Substitutions in a nanobody designed against HmoA

The target was the heme-degrading monooxygenase HmoA from Actinomycetes: MITLVNKVTVTGDLAEFERAHSAVAEFMRVQPGARRFQLLRSAEDPTVFVEVAEWESRDHHARALAAPGFYERAGVMRSLAEFERAMYDVVRTEEPSSGA

The starting nanobody, numbered sequentially along its chain, was: QVQLVESGGGLVQAGGSLRLSCAASGNISNYLAMGWYRQTPGSQRELVATIFRTSIVGAGNTNYVDSVKGRFTISGDNAKNTVYLQMSSLKPEDTAVYYCNLLLDDPRSYPPDQYWGQGTQVTVSS

Modelled complex:
């Protein structure tokens, strides 16, 4: 299990970015090894997002980036935003206690 | 800079075989996949075969378009930064310019960076 954190700074049209990201996310969530996916928007800067994506492994994610159909959907992203991706292992997950 | 050089094309009779080679120069330590595409005049480039840097258990590390399955084999030699396409049972419809493709993973690029060779002509006569 690996978690990708991708800081995204939108430099193009926000509505176009959101549509393109949605299309890519639809493609990615059906790829082998895809788990949970979240897109977060900064409360301070509406052009800044953080993508948090869980994958079974780094290799599953790498395979998805190279899959047929990915570039057709994701190609426009190069003109819409700047990206900085980093990978993390989950150290611990804490769940809220059940209340009475 | 990354450069890709294809070789091995030529004229061959139907039913024959050819082996294409693609040598990559430059730093490709972060490559995701290499592959072969082909193009005929008036058409878009068509994916033929892909080889991924790593294997996934149960899925292997190669992929082919249906029209070449069982006839073409993609393989790699990491020591030489070279990928090969062994083409067998060639048909006239395999006639095309074949292009090598390389995808590199870079955390500041999205989608992955693509690199293309100059192409090598394959002509299959009936």
């Amino acid at each position: 299990m690996i978690t990708l954190v991708n800081k995204v700074t939108v430099t193009g049209d926000l509505a176009e970015f959101e549509r393109a990201h949605s299309a890519v996310a639809e493609f990615m969530r059906v790829q082998p090894g895809a788990r949970r996916f979240q897109l977060l928007r900064s409360a301070e800067d509406p052009t800044v997002f953080v993508e948090v994506a869980e994958w079974e492994s780094r290799d599953h994610h790498a395979r998805a980036l190279a899959a047929p159909g990915f570039y057709e959907r994701a190609g426009v992203m190069r003109s819409l935003a700047e990206f900085e991706r980093a990978m993390y292992d989950v150290v611990r997950t804490e769940e809220p206690s059940s209340g009475a | 800079q990354v450069q890709l050089v294809e070789s091995g094309g030529g004229l061959v009779q139907a039913g024959g075989s050819l082996r294409l080679s693609c040598a990559a120069s430059g730093n490709i330590s972060n490559y995701l996949a290499m592959g072969w595409y082909r193009q005929t005049p008036g058409s878009q480039r068509e994916l033929v075969a892909t080889i991924f840097r790593t294997s996934i258990v149960g899925a292997g590390n190669t992929n082919y378009v249906d029209s070449v399955k069982g006839r073409f084999t993609i393989s790699g030699d990491n020591a030489k930064n070279t990928v090969y396409l062994q083409m067998s049972s060639l048909k006239p419809e395999d006639t095309a310019v074949y292009y090598c493709n390389l995808l590199l993973d870079d955390p500041r690029s999205y989608p992955p960076d693509q690199y293309w060779g100059q192409g090598t002509q394959v002509t299959v006569s009936s």

All structures and binding changes described here came from computational prediction, and none was measured.

The first step, D105A/Y110L, was predicted to impair binding. Both positions lay in the nanobody's CDR3 loop. Asp105 had formed a salt bridge with the target's Arg85, which alanine could not replace. Leu110 kept tyrosine's contacts with the target's Phe70, Met77 and Phe83, but offered these hydrophobic residues a smaller surface. Either change could have been responsible, and the starting design was kept.

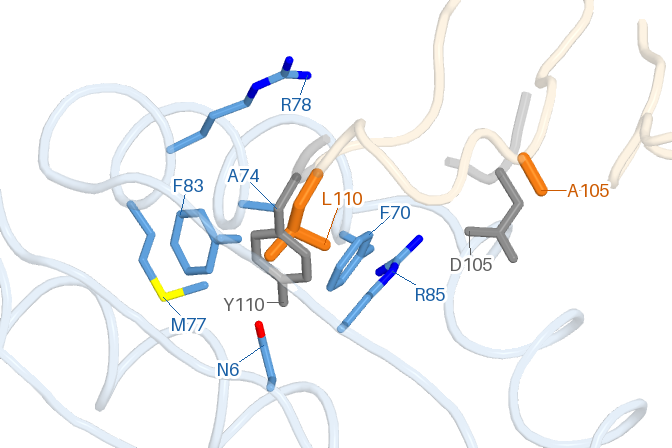
D105A/Y110L near the target's Phe70, Met77, Phe83 and Arg85, with old side chains gray, new ones orange and target residues blue. Throughout, dashed lines are the polar contacts of just the one model drawn; only those that persist from model to model count as bonds in the text.

With D106N, predicted binding was stronger. Asp106 in CDR3 had only grazed the target's Arg85, and asparagine made no lasting contact. Nearby, however, the binder's Ser109 and the backbone of Tyr110 gained hydrogen bonds to the target's Arg78, and Tyr110 reached its Val24, although Thr54 in CDR2 lost a bond to the target's Asp59. Removing the charge may have let the loop settle differently. This became the best design so far.

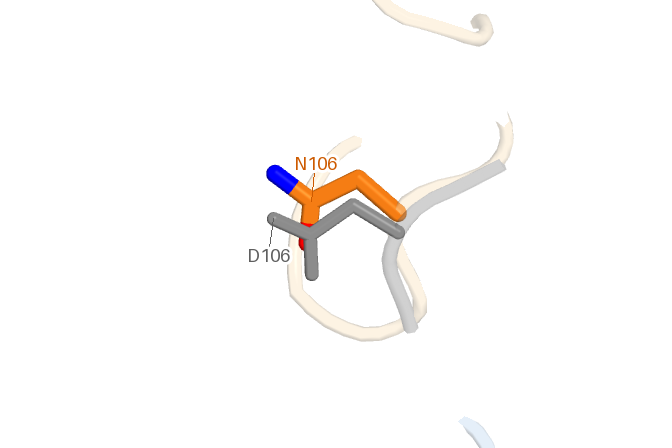
D106N, with no target residue close enough to be drawn.

P107F/P111V left predicted binding about the same. Phe107 kept proline's backbone hydrogen bond to the target's Arg85, a bond that needs no particular side chain. Val111 still lay against the target's Phe70, Tyr71 and Ala74, but lost Gly75 and traded a backbone bond to Arg78 for side-chain contact. The binder's Ser109 and Tyr110 also lost their bonds to Arg78, perhaps offset by a new one from Tyr110 to the target's Glu51. The prolines stayed.

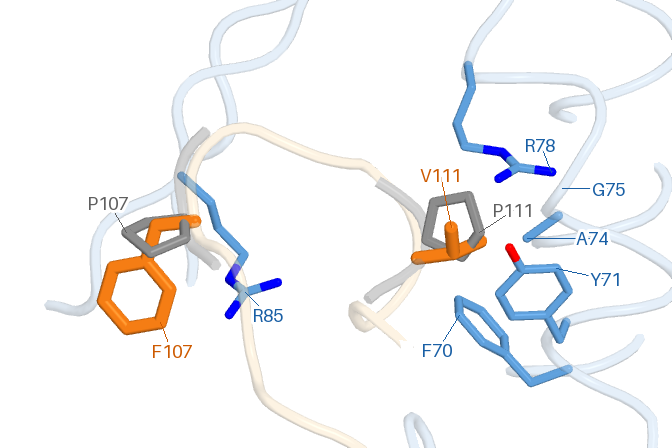
P107F/P111V beside the target's Phe70, Tyr71, Ala74, Arg78 and Arg85.

Next, L103I/D113N underperformed in silico and was set aside. In CDR3, Leu103 had touched the target's Ala66 and Tyr71, whereas isoleucine here reached only Ala66. Asn113 reduced aspartate's salt bridge with the target's Arg78 to a neutral hydrogen bond. Losing that charge attraction was a plausible cause, though this step could not separate the two substitutions.

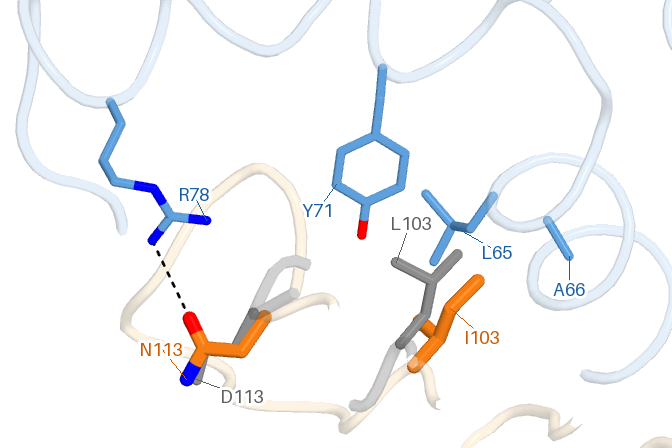
L103I/D113N with the target's Leu65, Ala66, Tyr71 and Arg78.

Y31I/D113N was also predicted to bind worse than the best design so far. Position 31 in CDR1 had no persistent target contact as either residue, while Asn113 again gave up the salt bridge to the target's Arg78. Two setbacks sharing D113N suggested that the negative charge mattered, and neither substitution was kept.

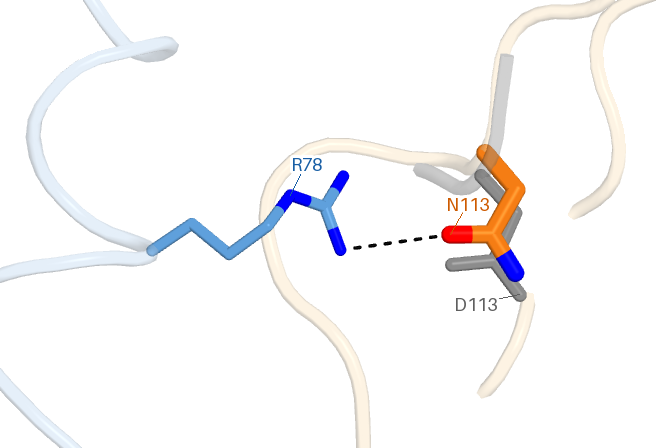
D113N beside the target's Arg78.

L32I/F52L was predicted to improve binding. Ile32 in CDR1 preserved leucine's contacts with the target's Ala62 and Leu65. In CDR2, Phe52 had rested on the target's Arg63 and Ala66, while the smaller leucine sat against Asp59, Ala62 and Arg63 on the same helix. The binder's framework Thr62 gained a backbone hydrogen bond to Arg63, and Asn106 and Ser109 gained backbone bonds to the target's Arg85, though Thr54 and Ile56 lost contacts. The pair may have seated the nanobody more snugly, and both were carried forward.

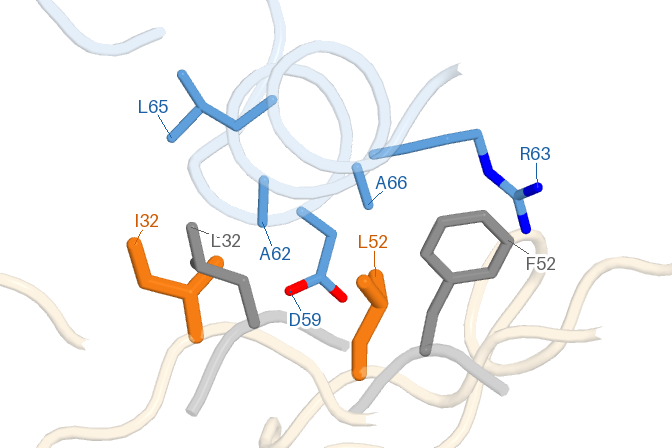
L32I/F52L against the target's Asp59, Ala62, Arg63, Leu65 and Ala66.

Predicted binding was far weaker with R108I/Y110L. Arg108 in CDR3 had only brushed the target's Phe83 and Glu84, and isoleucine just skimmed Phe83. Leu110 kept the backbone bond to the target's Arg78 and the contact with Phe83, but lost Phe70 and Met77. Poorer filling of this hydrophobic patch probably contributed, as might the loss of a positive charge near Glu84. Both were discarded.

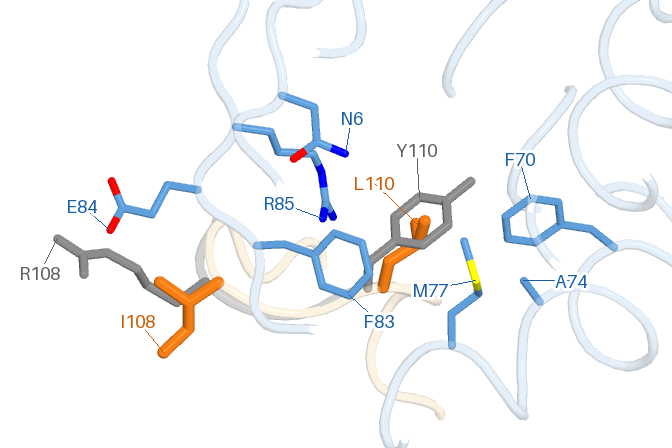
R108I/Y110L near the target's Phe70, Met77, Phe83 and Glu84.

N106E/Y110Q was predicted to bind far worse and was dropped. Glu106 retained the backbone bond to the target's Arg85 but brought back a negative charge. Gln110 hydrogen-bonded to the target's Asn6 and Arg85 and still touched Phe83, while losing Phe70, Met77 and the backbone bond to Arg78. The new polar contacts apparently did not pay for the lost hydrophobic ones.

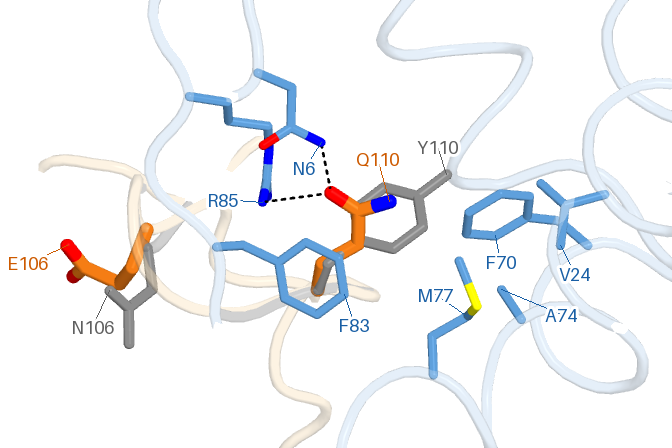
N106E/Y110Q with the target's Asn6, Phe70, Met77, Phe83 and Arg85.

L103Y alone underperformed by a large margin in silico. Tyrosine kept leucine's contact with the target's Ala66 but lost Tyr71. Farther away, the binder's Leu52 lost the target's Asp59, and Thr62 its bond to Arg63. The ring was probably too bulky for this spot and shifted the nanobody against the helix, so leucine remained.

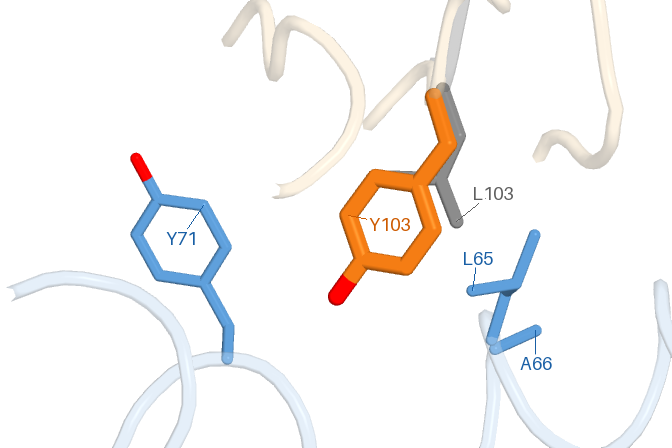
L103Y beside the target's Leu65, Ala66 and Tyr71.

S109E made no appreciable difference to predicted binding and was not adopted. Glutamate replaced serine's hydrogen bond to the target's Arg78 with a salt bridge and kept the backbone bond to Arg85. The binder's Asp113 already paired with Arg78, so a second acid may have added too little to offset the cost of stripping water from its charge.

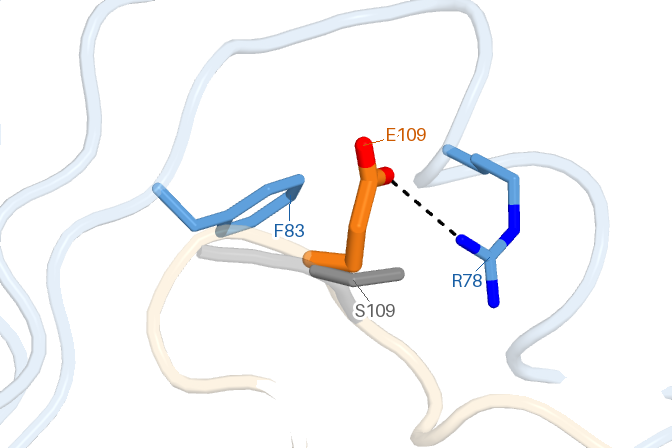
S109E near the target's Arg78 and Phe83.

Y110K/P112W was predicted to impair binding severely. Lys110 left the target's Phe70, Met77 and Phe83 and lay against Arg78, another positive residue. Pro112 had touched the target's Leu65 and Phe70, and tryptophan extended this to Ala74, Met77, Arg78 and Phe83, but without proline's backbone bonds to Tyr71 and Arg78. Covering tyrosine's patch from another position evidently did not make up for the disruption, and neither substitution was retained.

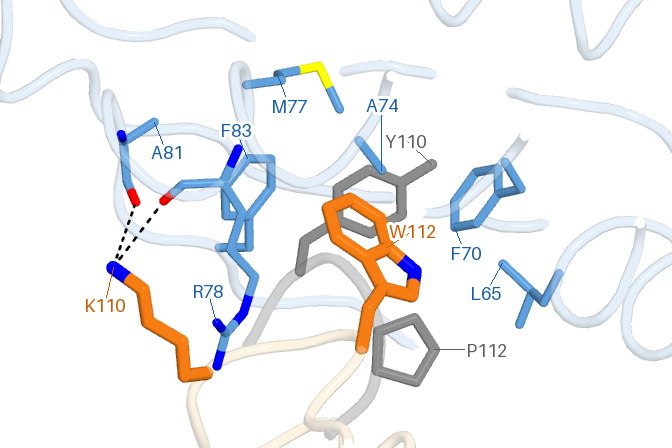
Y110K/P112W among the target's Leu65, Phe70, Met77, Arg78 and Phe83.

With N106R, predicted binding was weaker. Arginine kept the backbone bond to the target's Arg85, but the binder's Tyr110 lost its backbone bond to Arg78, and Ile32 lost the target's Ala62. A long, positive side chain near Arg85 may have unsettled the loop. Asparagine, which had now outperformed both an acid and a base in silico, stayed.

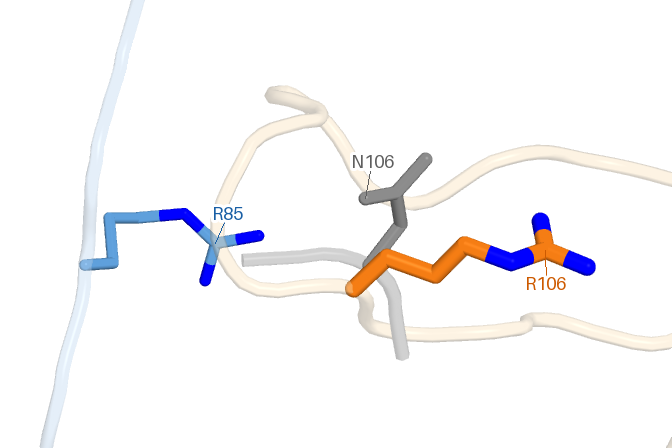
N106R next to the target's Arg85.

T50L/L52E was predicted to bind far worse. In CDR2, Thr50 had scarcely reached the target's Ala66, and leucine instead met Arg63. Glu52 lost Arg63, touched the target's Arg58 and hydrogen-bonded to the backbone of Asp59, but this put its charge close to that aspartate's own. Repulsion was a likely contributor, and the binder's Thr62 also lost its bond to Arg63. The pair was rejected.

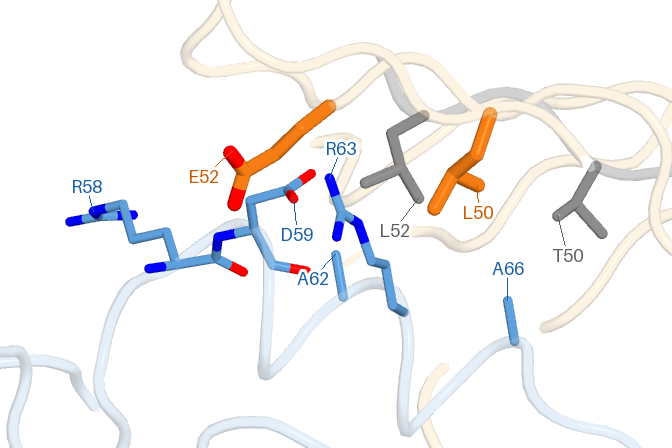
T50L/L52E along the target's Arg58, Asp59, Ala62, Arg63 and Ala66.

N106D/Y110F underperformed in silico and was not kept. Asp106 held the same backbone bond to the target's Arg85, and Phe110 preserved tyrosine's contacts while adding the target's Val24 and Ala74. The binder's Pro112, however, lost its bond to the target's Arg78. Because N106D reversed an earlier predicted gain, the decline could not be pinned on the missing tyrosine hydroxyl.

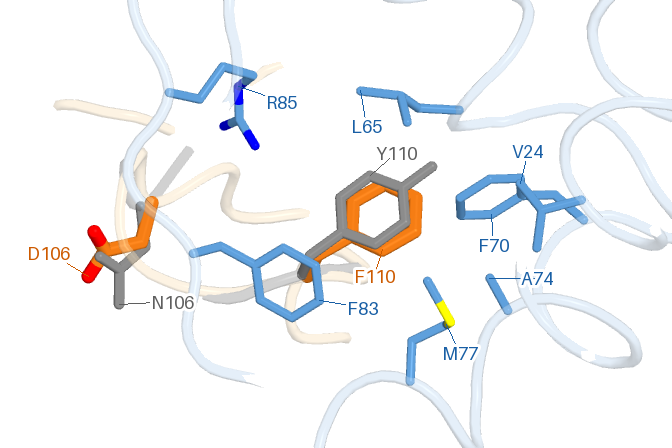
N106D/Y110F with the target's Val24, Phe70, Ala74, Met77, Phe83 and Arg85.

Predicted binding was much weaker with N106Q/Y110I. Gln106 maintained the backbone bond to the target's Arg85. Ile110 touched the target's Phe70 and Phe83 but lost Met77 and the backbone bond to Arg78, and the binder's Leu52 slipped off the target's Asp59 and Ala62. As with leucine, a hydrophobic side chain without a ring seemed insufficient at 110. The best design so far was unchanged.

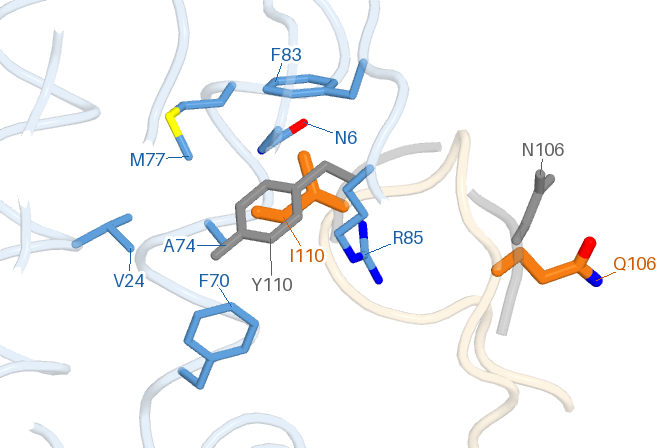
N106Q/Y110I near the target's Phe70, Met77, Phe83 and Arg85.

L103I/Q114L was predicted to bind better, and both substitutions were kept. This time Ile103 held the target's Ala66 and Tyr71, and Leu114 in CDR3 lay against Tyr71 as glutamine had. The contacts did not explain the gain, since the only change was a lost bond from the binder's Pro112 to the target's Arg78. Leucine may simply have suited the aromatic ring better. The result also pointed further toward D113N as the liability in L103I/D113N.

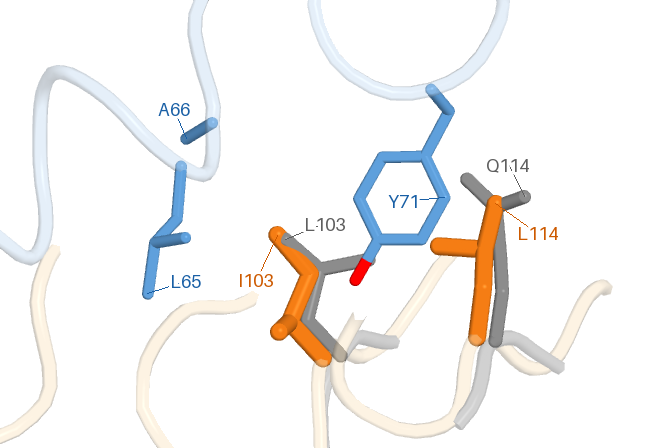
L103I/Q114L beside the target's Leu65, Ala66 and Tyr71.

The best design overall carried L32I/F52L/L103I/D106N/Q114L and was predicted to bind far better than the start, with a confidently modelled interface: QVQLVESGGGLVQAGGSLRLSCAASGNISNYIAMGWYRQTPGSQRELVATILRTSIVGAGNTNYVDSVKGRFTISGDNAKNTVYLQMSSLKPEDTAVYYCNLILDNPRSYPPDLYWGQGTQVTVSS

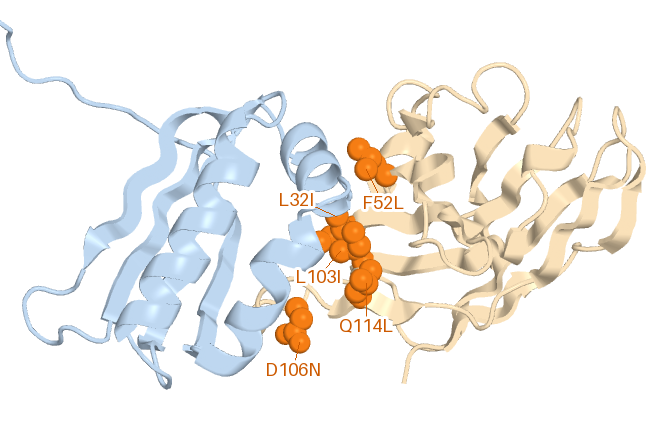
The whole final complex, with the target pale blue, the binder pale orange and the side chains that differ from the start as orange spheres.

The predictions favored a binder whose CDR3 covered the target's hydrophobic patch and paired with the arginines beside it. That meant an aromatic ring at binder position 110 against Phe70, Met77 and Phe83, and Asp105 and Asp113 opposite the target's Arg85 and Arg78, although these positions were only ever changed alongside others. Backbone hydrogen bonds to the same arginines anchored the loop, with a small, neutral asparagine preferred at 106. Medium-sized aliphatic side chains at 32, 52, 103 and 114 suited the target's helical surface around Ala62, Leu65, Ala66 and Tyr71. Binder positions 107, 109 and 111 tolerated the changes tried, without predicted benefit. The predictions argued against a non-aromatic residue at 110, a bulky ring at 103, a charge at 106, removing either salt-bridging aspartate, and placing an acid at 52 beside the target's Asp59.